# Mutating a minibinder against a Lactococcus Spx/MgsR family protein

The target is an Spx/MgsR family RNA polymerase-binding regulatory protein from *Lactococcus*.

Target sequence: MIKLFSSTNCSSSKKMKQWLITNKLEFEEISILENTLLKKDILRILSLTETGVEEIISKRSSAYKKLSKIIDFDALTLNSLVELIVQNQKLLRRPLVVDEHRLQVGYNEDDIRKFLPRKVRQLGLITAIENVRIWDQAK

Starting binder: MEIIEYIRRELEEQRRRGRNSFSYSVRYRLPGSERIIPIDVAGDTPEEVEEEIEFVERLIERWEEARQ

Computed backbone of the complex, before any changes:
Amino acid sequence: MIKLFSSTNCSSSKKMKQWLITNKLEFEEISILENTLLKKDILRILSLTETGVEEIISKRSSAYKKLSKIIDFDALTLNSLVELIVQNQKLLRRPLVVDEHRLQVGYNEDDIRKFLPRKVRQLGLITAIENVRIWDQAK
Amino acid sequence: MEIIEYIRRELEEQRRRGRNSFSYSVRYRLPGSERIIPIDVAGDTPEEVEEEIEFVERLIERWEEARQ
Repeated sequence: MIKLFSSTNCSSSKKMKQWLITNKLEFEEISILENTLLKKDILRILSLTETGVEEIISKRSSAYKKLSKIIDFDALTLNSLVELIVQNQKLLRRPLVVDEHRLQVGYNEDDIRKFLPRKVRQLGLITAIENVRIWDQAK
Repeated sequence: MEIIEYIRRELEEQRRRGRNSFSYSVRYRLPGSERIIPIDVAGDTPEEVEEEIEFVERLIERWEEARQ
């Protein structure tokens, strides 16, 4: 089951949601606006990162700018950092899309295709190559 | 095939980093064309990823054979 963590005033969240609908992927949408993510959701997202929390924190957010003036993020233990995020979920980058194995941070039209079923990706590649062949023959 | 070797190297690096699932996307210019296509490889196990790499390899080989 795909989970989409989004906000209503974010164009990238809207693009991601529309892409999921267009591709007929089943998903549960969870809004970040009211600190609705549980600690377990944040730990799950972190477990899917390559380099850790810096992948999912928005350093451009006003929440980050305000908190970094009074908290040294680099000095926090992992547990303290997770609790900080739980209490201040406006720190998170948006959208965040997860399933059992994959994480996507933000909208990227190439990277999001990892959520498609294998057969759909395979047919997409076949179609792309055939379209090139047809286009070249029309010359 | 150079693109297949590149994809394999990237996915092997992901495995060395301890990833539980694998994915890689690259935009590839087909030989003899100006057209760029997306190549996507993903899987939850090394075996699934290798099956997808082999699928991509066969399609590119067919493209190159059809050009000769």

All structures and effects on binding described here are computed estimates, and none has been measured.

## Trial 1: L30Q/R35Q/F55H

In the starting binder, the first baseline, loop residue L30 rests against target V132, loop residue R35 against V132 and W135, and helical F55 against Q122 and I126. With L30Q/R35Q/F55H, predicted affinity is much lower. Q35 keeps its partners, but Q30 has no stable contact and H55 lets go of target I126. Polar replacements probably cover this hydrophobic surface poorly.

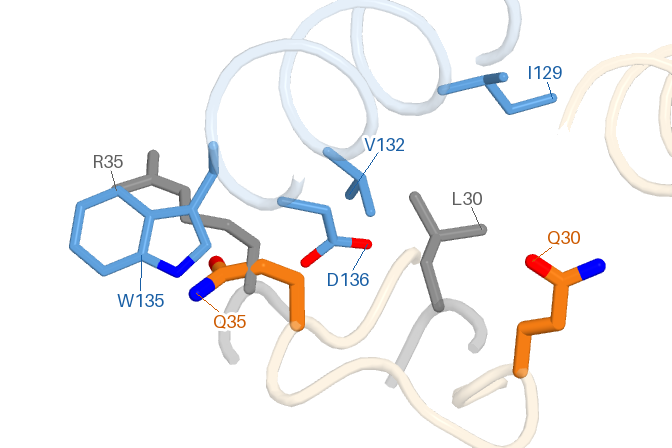
R35Q and L30Q near target V132 and W135, with old side chains gray, new ones orange and target residues blue. Throughout, dashed lines are the polar contacts of just the one model drawn; the text goes by what most predictions agree on, which may be fewer bonds.

## Trial 2: Q14E/E52H/W63V

Binder Q14, in the first helix, has no lasting target contact. In the second helix, E52 lies against target R118 and pairs with R121, while W63 covers I129, V132 and R133. Predicted affinity is far lower, and no reliable binding mode emerges. Losing both a salt bridge and a broad aromatic surface could explain this.

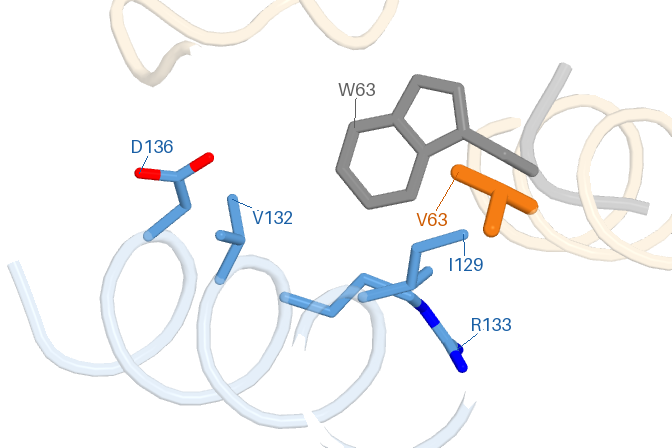
W63V beside target I129, V132 and R133.

## Trial 3: L30R/F55H/A66D

L30 and F55 again give up their side chains, joined by helical A66, which only grazes target R133. The variant has lower predicted affinity. D66 forms a salt bridge with target R133, but R30 leaves V132 and H55 again misses I126. The added ion pair apparently cannot offset the lost hydrophobic packing.

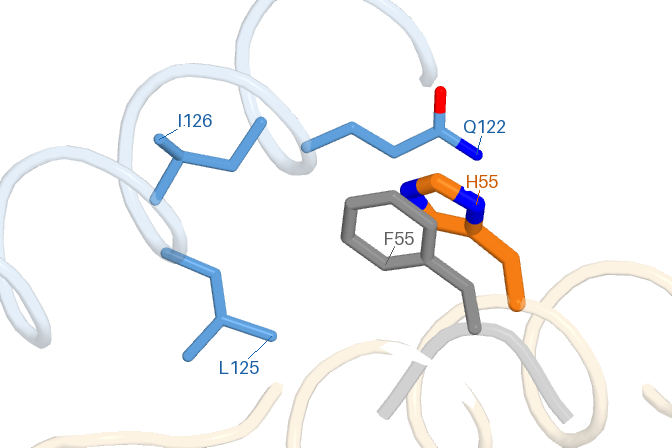
F55H beside target Q122, L125 and I126.

## Trial 4: V49Q/E51D

Both positions lie in the binder's second helix, where V49 brushes target R118 and E51 forms a salt bridge with it. Predicted affinity is essentially unchanged, and the baseline stays. Q49 makes no consistent contact and the shorter D51 hardly reaches target R118, suggesting that this bridge is dispensable.

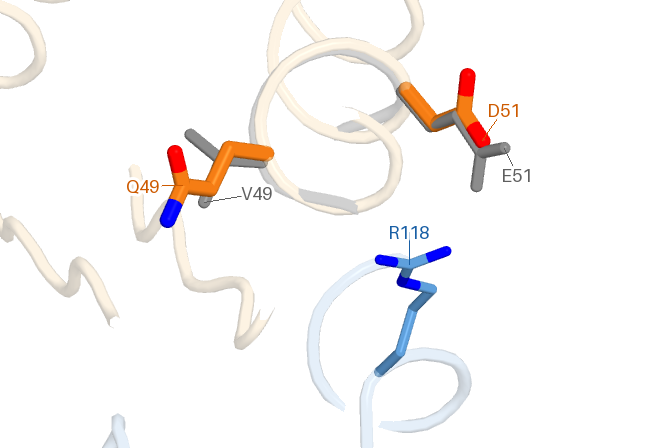
E51D and V49Q near target R118.

## Trial 5: S33A/D44L/E52Q

In the binder's loops, S33 skims target V132 and D136, while D44 leans on H101 and pairs with R102. E52 supplies the bridge to target R121. The result is a much lower predicted affinity, with no dependable placement of the binder. Neutralizing two carboxylates that face arginines is a plausible cause, though their shares cannot be separated.

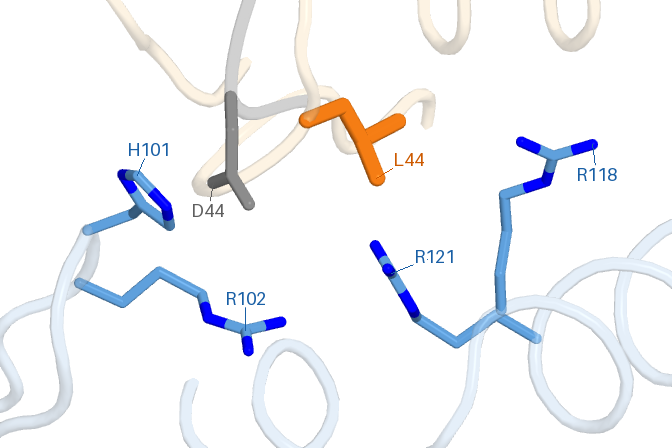
D44L near target H101 and R102.

## Trial 6: D44Y/A66R

These mutations replace D44, the partner of target H101 and R102, and A66, at the edge of target R133. Predicted affinity stays about level, so the baseline is retained. Y44 lies against both former partners and hydrogen-bonds to target R102, perhaps compensating for the salt bridge. R66 brings a like charge near target R133 without an evident net penalty.

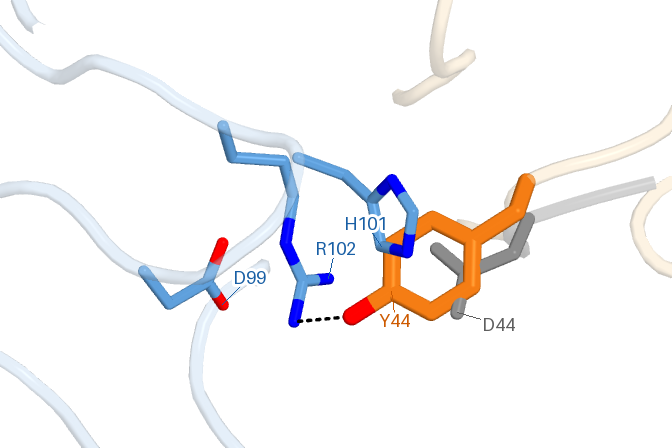
D44Y beside target D99, H101 and R102.

## Trial 7: S21K/W63A/A66I

Loop residue S21 touches target H101 and hydrogen-bonds to its backbone. W63 spans target I129, V132 and R133, and A66 sits near R133. Here predicted affinity is lower. K21 pairs with target E50, but binder R19 loses its own bridge there. Although I66 meets target R133, A63 scarcely reaches the helix, probably leaving the tryptophan's patch underfilled.

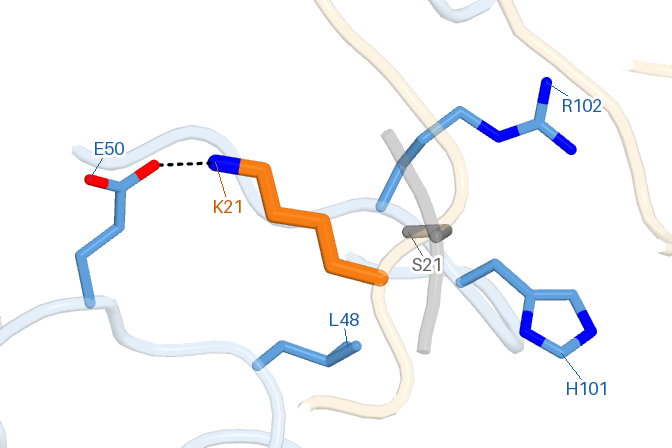
S21K near target E50 and H101.

## Trial 8: R27E/D44E/W63F

R27, on the binder's first strand, forms salt bridges with target E109 and D110. It changes together with D44, paired with target R102, and W63, on the I129 patch. Predicted affinity comes out lower. F63 preserves the tryptophan's partners, but E27 faces the like-charged target D110 and E44 loses R102, so poorer electrostatics may be responsible.

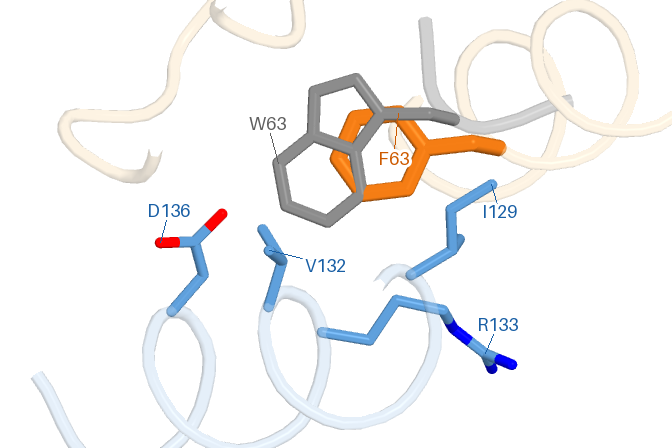
W63F against target I129, V132 and R133.

## Trial 9: E52R/F55E

Binder E52 pairs with target R121, and F55, one helical turn away, contacts Q122 and I126. This double mutant has far lower predicted affinity and no trustworthy bound structure. Arginine would presumably repel target R118 and R121, while glutamate would put a charge against I126. Every variant that replaces E52 has now lost a reliable binding mode, though always alongside other mutations.

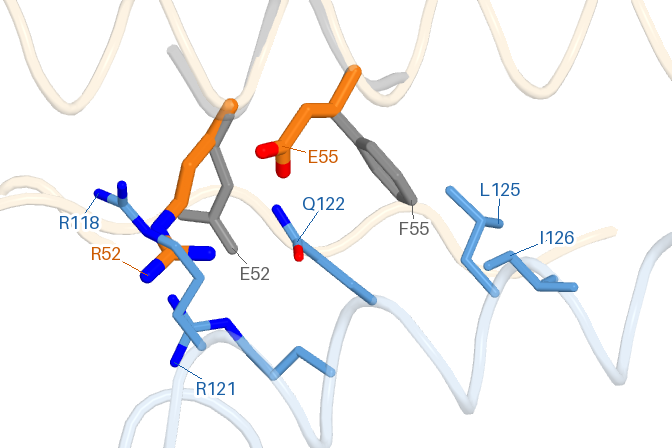
E52R and F55E laid onto the baseline's pose, near target R118, R121 and I126.

## Trial 10: R27K/S33Y/D44E

Beforehand, R27 bridges target E109 and D110, S33 lightly touches V132 and D136, and D44 pairs with R102. Relative to the baseline, predicted affinity is lower. Y33 covers target V132 and hydrogen-bonds to D136, but binder W63 loses V132. K27 keeps only target D110, and E44 again misses R102. Preserving charge, it seems, need not preserve pairing geometry.

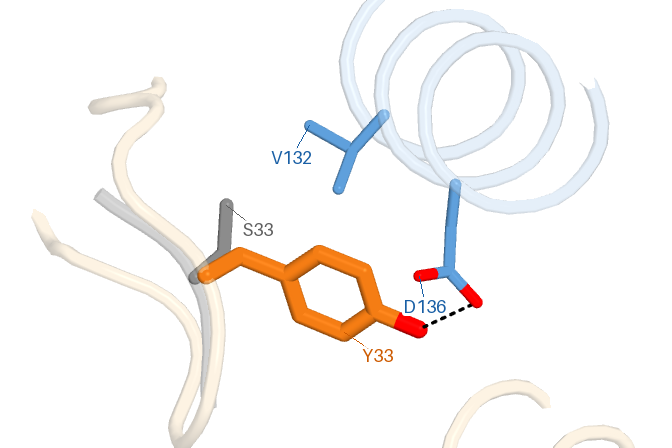
S33Y beside target V132 and D136.

## Trial 11: F22Y/L59Q

Loop residue F22 has no persistent target contact, whereas helical L59 sits against target L125, I126 and I129. Predicted affinity is higher, and this variant becomes the baseline. Y22 still makes no stable contact, and Q59 retains only target L125. Elsewhere, binder N20 engages target S47 and L48, and F55 extends to L125. These adjustments may outweigh the lost leucine contacts, but neither mutation can be credited alone.

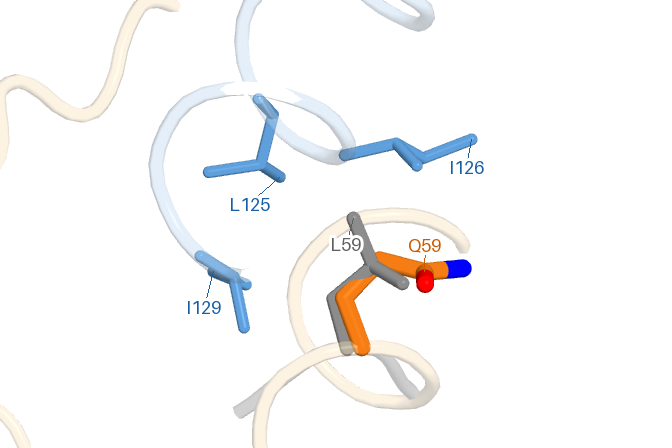
L59Q near target L125, I126 and I129.

## Trial 12: P38W/D44H/F55N

P38, on the binder's second strand, contacts target R113, D44 pairs with R102, and F55 now covers Q122, L125 and I126. The combination gives lower predicted affinity. W38 adds contact with target D110, but H44 loses R102 and N55 hardly touches the helix. Removing the phenyl ring from its hydrophobic patch is again a likely cost.

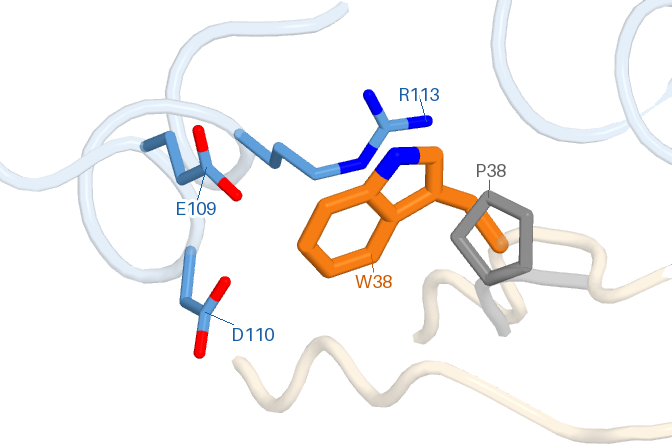
P38W near target E109, D110 and R113.

## Trial 13: R19K/R35I/I37M

Loop residue R19 pairs with target E50, R35 lies on V132 and W135, and strand residue I37 meets A128 and I129. Little changes in predicted affinity, and the baseline stands. K19 nearly loses target E50, while I35 and M37 keep their predecessors' partners. Position 35 thus appears to offer packing surface more than charge.

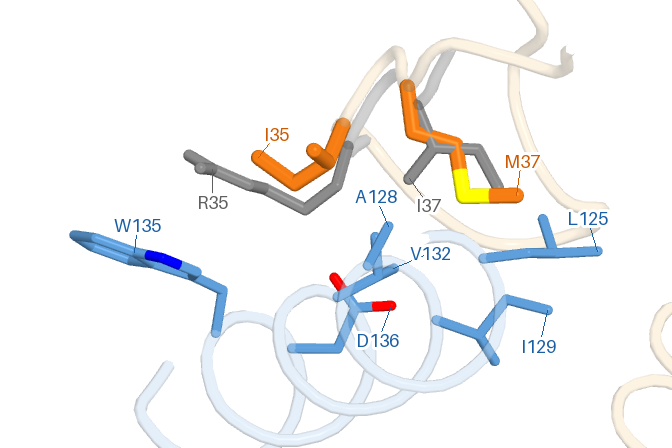
I37M and R35I along target A128, I129, V132 and W135.

## Trial 14: S21E/A42P/F55L

Binder S21 hydrogen-bonds to target H101, and F55 covers Q122, L125 and I126. Strand residue A42 touches target K114 and makes a backbone hydrogen bond to R121. Predicted affinity is much lower, and the binder shifts position. E21 leaves target H101, L55 has no stable contact, and P42 meets R121, Q122 and L125 without the hydrogen bond. Proline may distort the strand, and leucine may be unable to stand in for the ring.

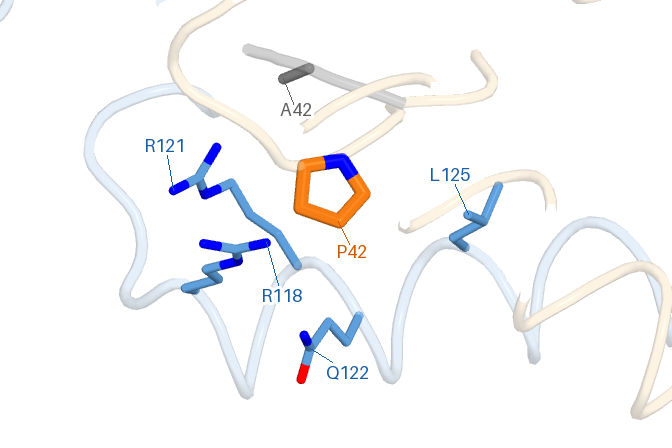
A42P near target R121, Q122 and L125, with the old binder laid onto the new pose.

## Trial 15: I3V/Q14H

I3 and Q14 both belong to the binder's first helix, and neither has regular contact with the target. The pair yields higher predicted affinity and is carried into the baseline. Neither new side chain engages the target, although binder S25 switches its hydrogen bond from target D110 to R113. The contacts do not explain the gain.

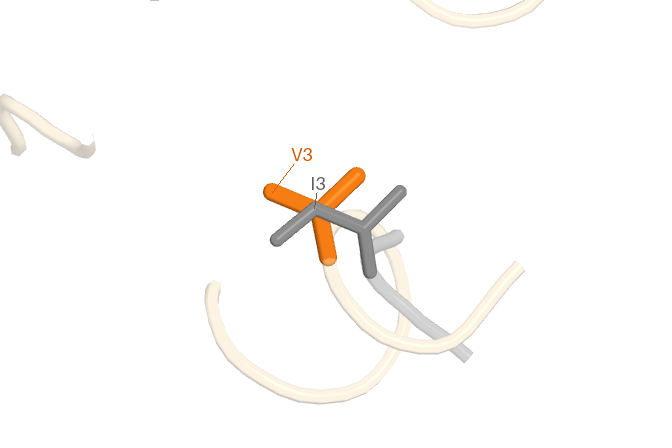
I3V, with no target residue close enough to be drawn.

## Trial 16: R19M/S21P/D40V

Binder R19 forms a salt bridge with target E50, S21 hydrogen-bonds to H101, and strand residue D40 pairs with R113. Predicted affinity is higher, and these mutations are kept. M19 lies against target E50 and T51, and V40 against R113, K114 and R121, presumably along their aliphatic stems. P21 makes no stable contact, but neighboring N20 forms a backbone hydrogen bond with target T49, and Y22 reaches L48. Broader packing and a reshaped loop may together outweigh the lost ion pairs.

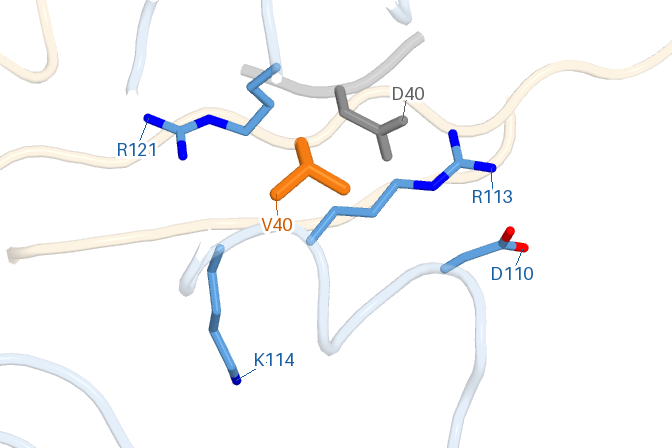
D40V among target R113, K114 and R121.

## The final design

The best design carries I3V/Q14H/R19M/S21P/F22Y/D40V/L59Q. Its interface is modelled with confidence, and its predicted affinity is far higher than that of the starting binder.

Final sequence: MEVIEYIRRELEEHRRRGMNPYSYSVRYRLPGSERIIPIVVAGDTPEEVEEEIEFVERQIERWEEARQ

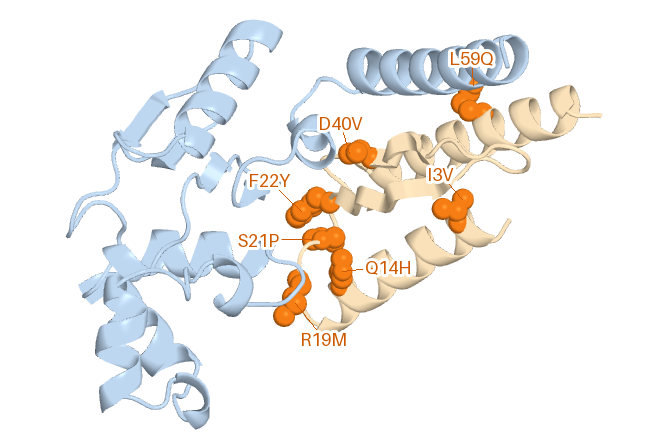
The final complex, with the target pale blue, the binder pale orange and the side chains that differ from the start as orange spheres.

## What the predictions favor

Because mutations came in groups, these preferences are inferences. Along the target helix from Q122 to W135, the predictions favor aromatic side chains at binder positions 55 and 63, supported by hydrophobic L30, I37 and V56. Position 35 tolerates isoleucine, and position 59 accepts glutamine.

Charge appears to matter selectively. Binder E52 should stay acidic opposite target R121, with A42 keeping its backbone hydrogen bond to the same residue. Facing target H101 and R102, position 44 suits aspartate or tyrosine. By contrast, the best design uses nonpolar M19 near target E50 and V40 against R113 and K114, with N20 and Y22 meeting the target around L48.

The predictions disfavor replacing E52 or F55, shrinking W63, placing an acid at position 27 beside target D110, introducing proline at 42, and trading hydrophobic coverage for a peripheral salt bridge.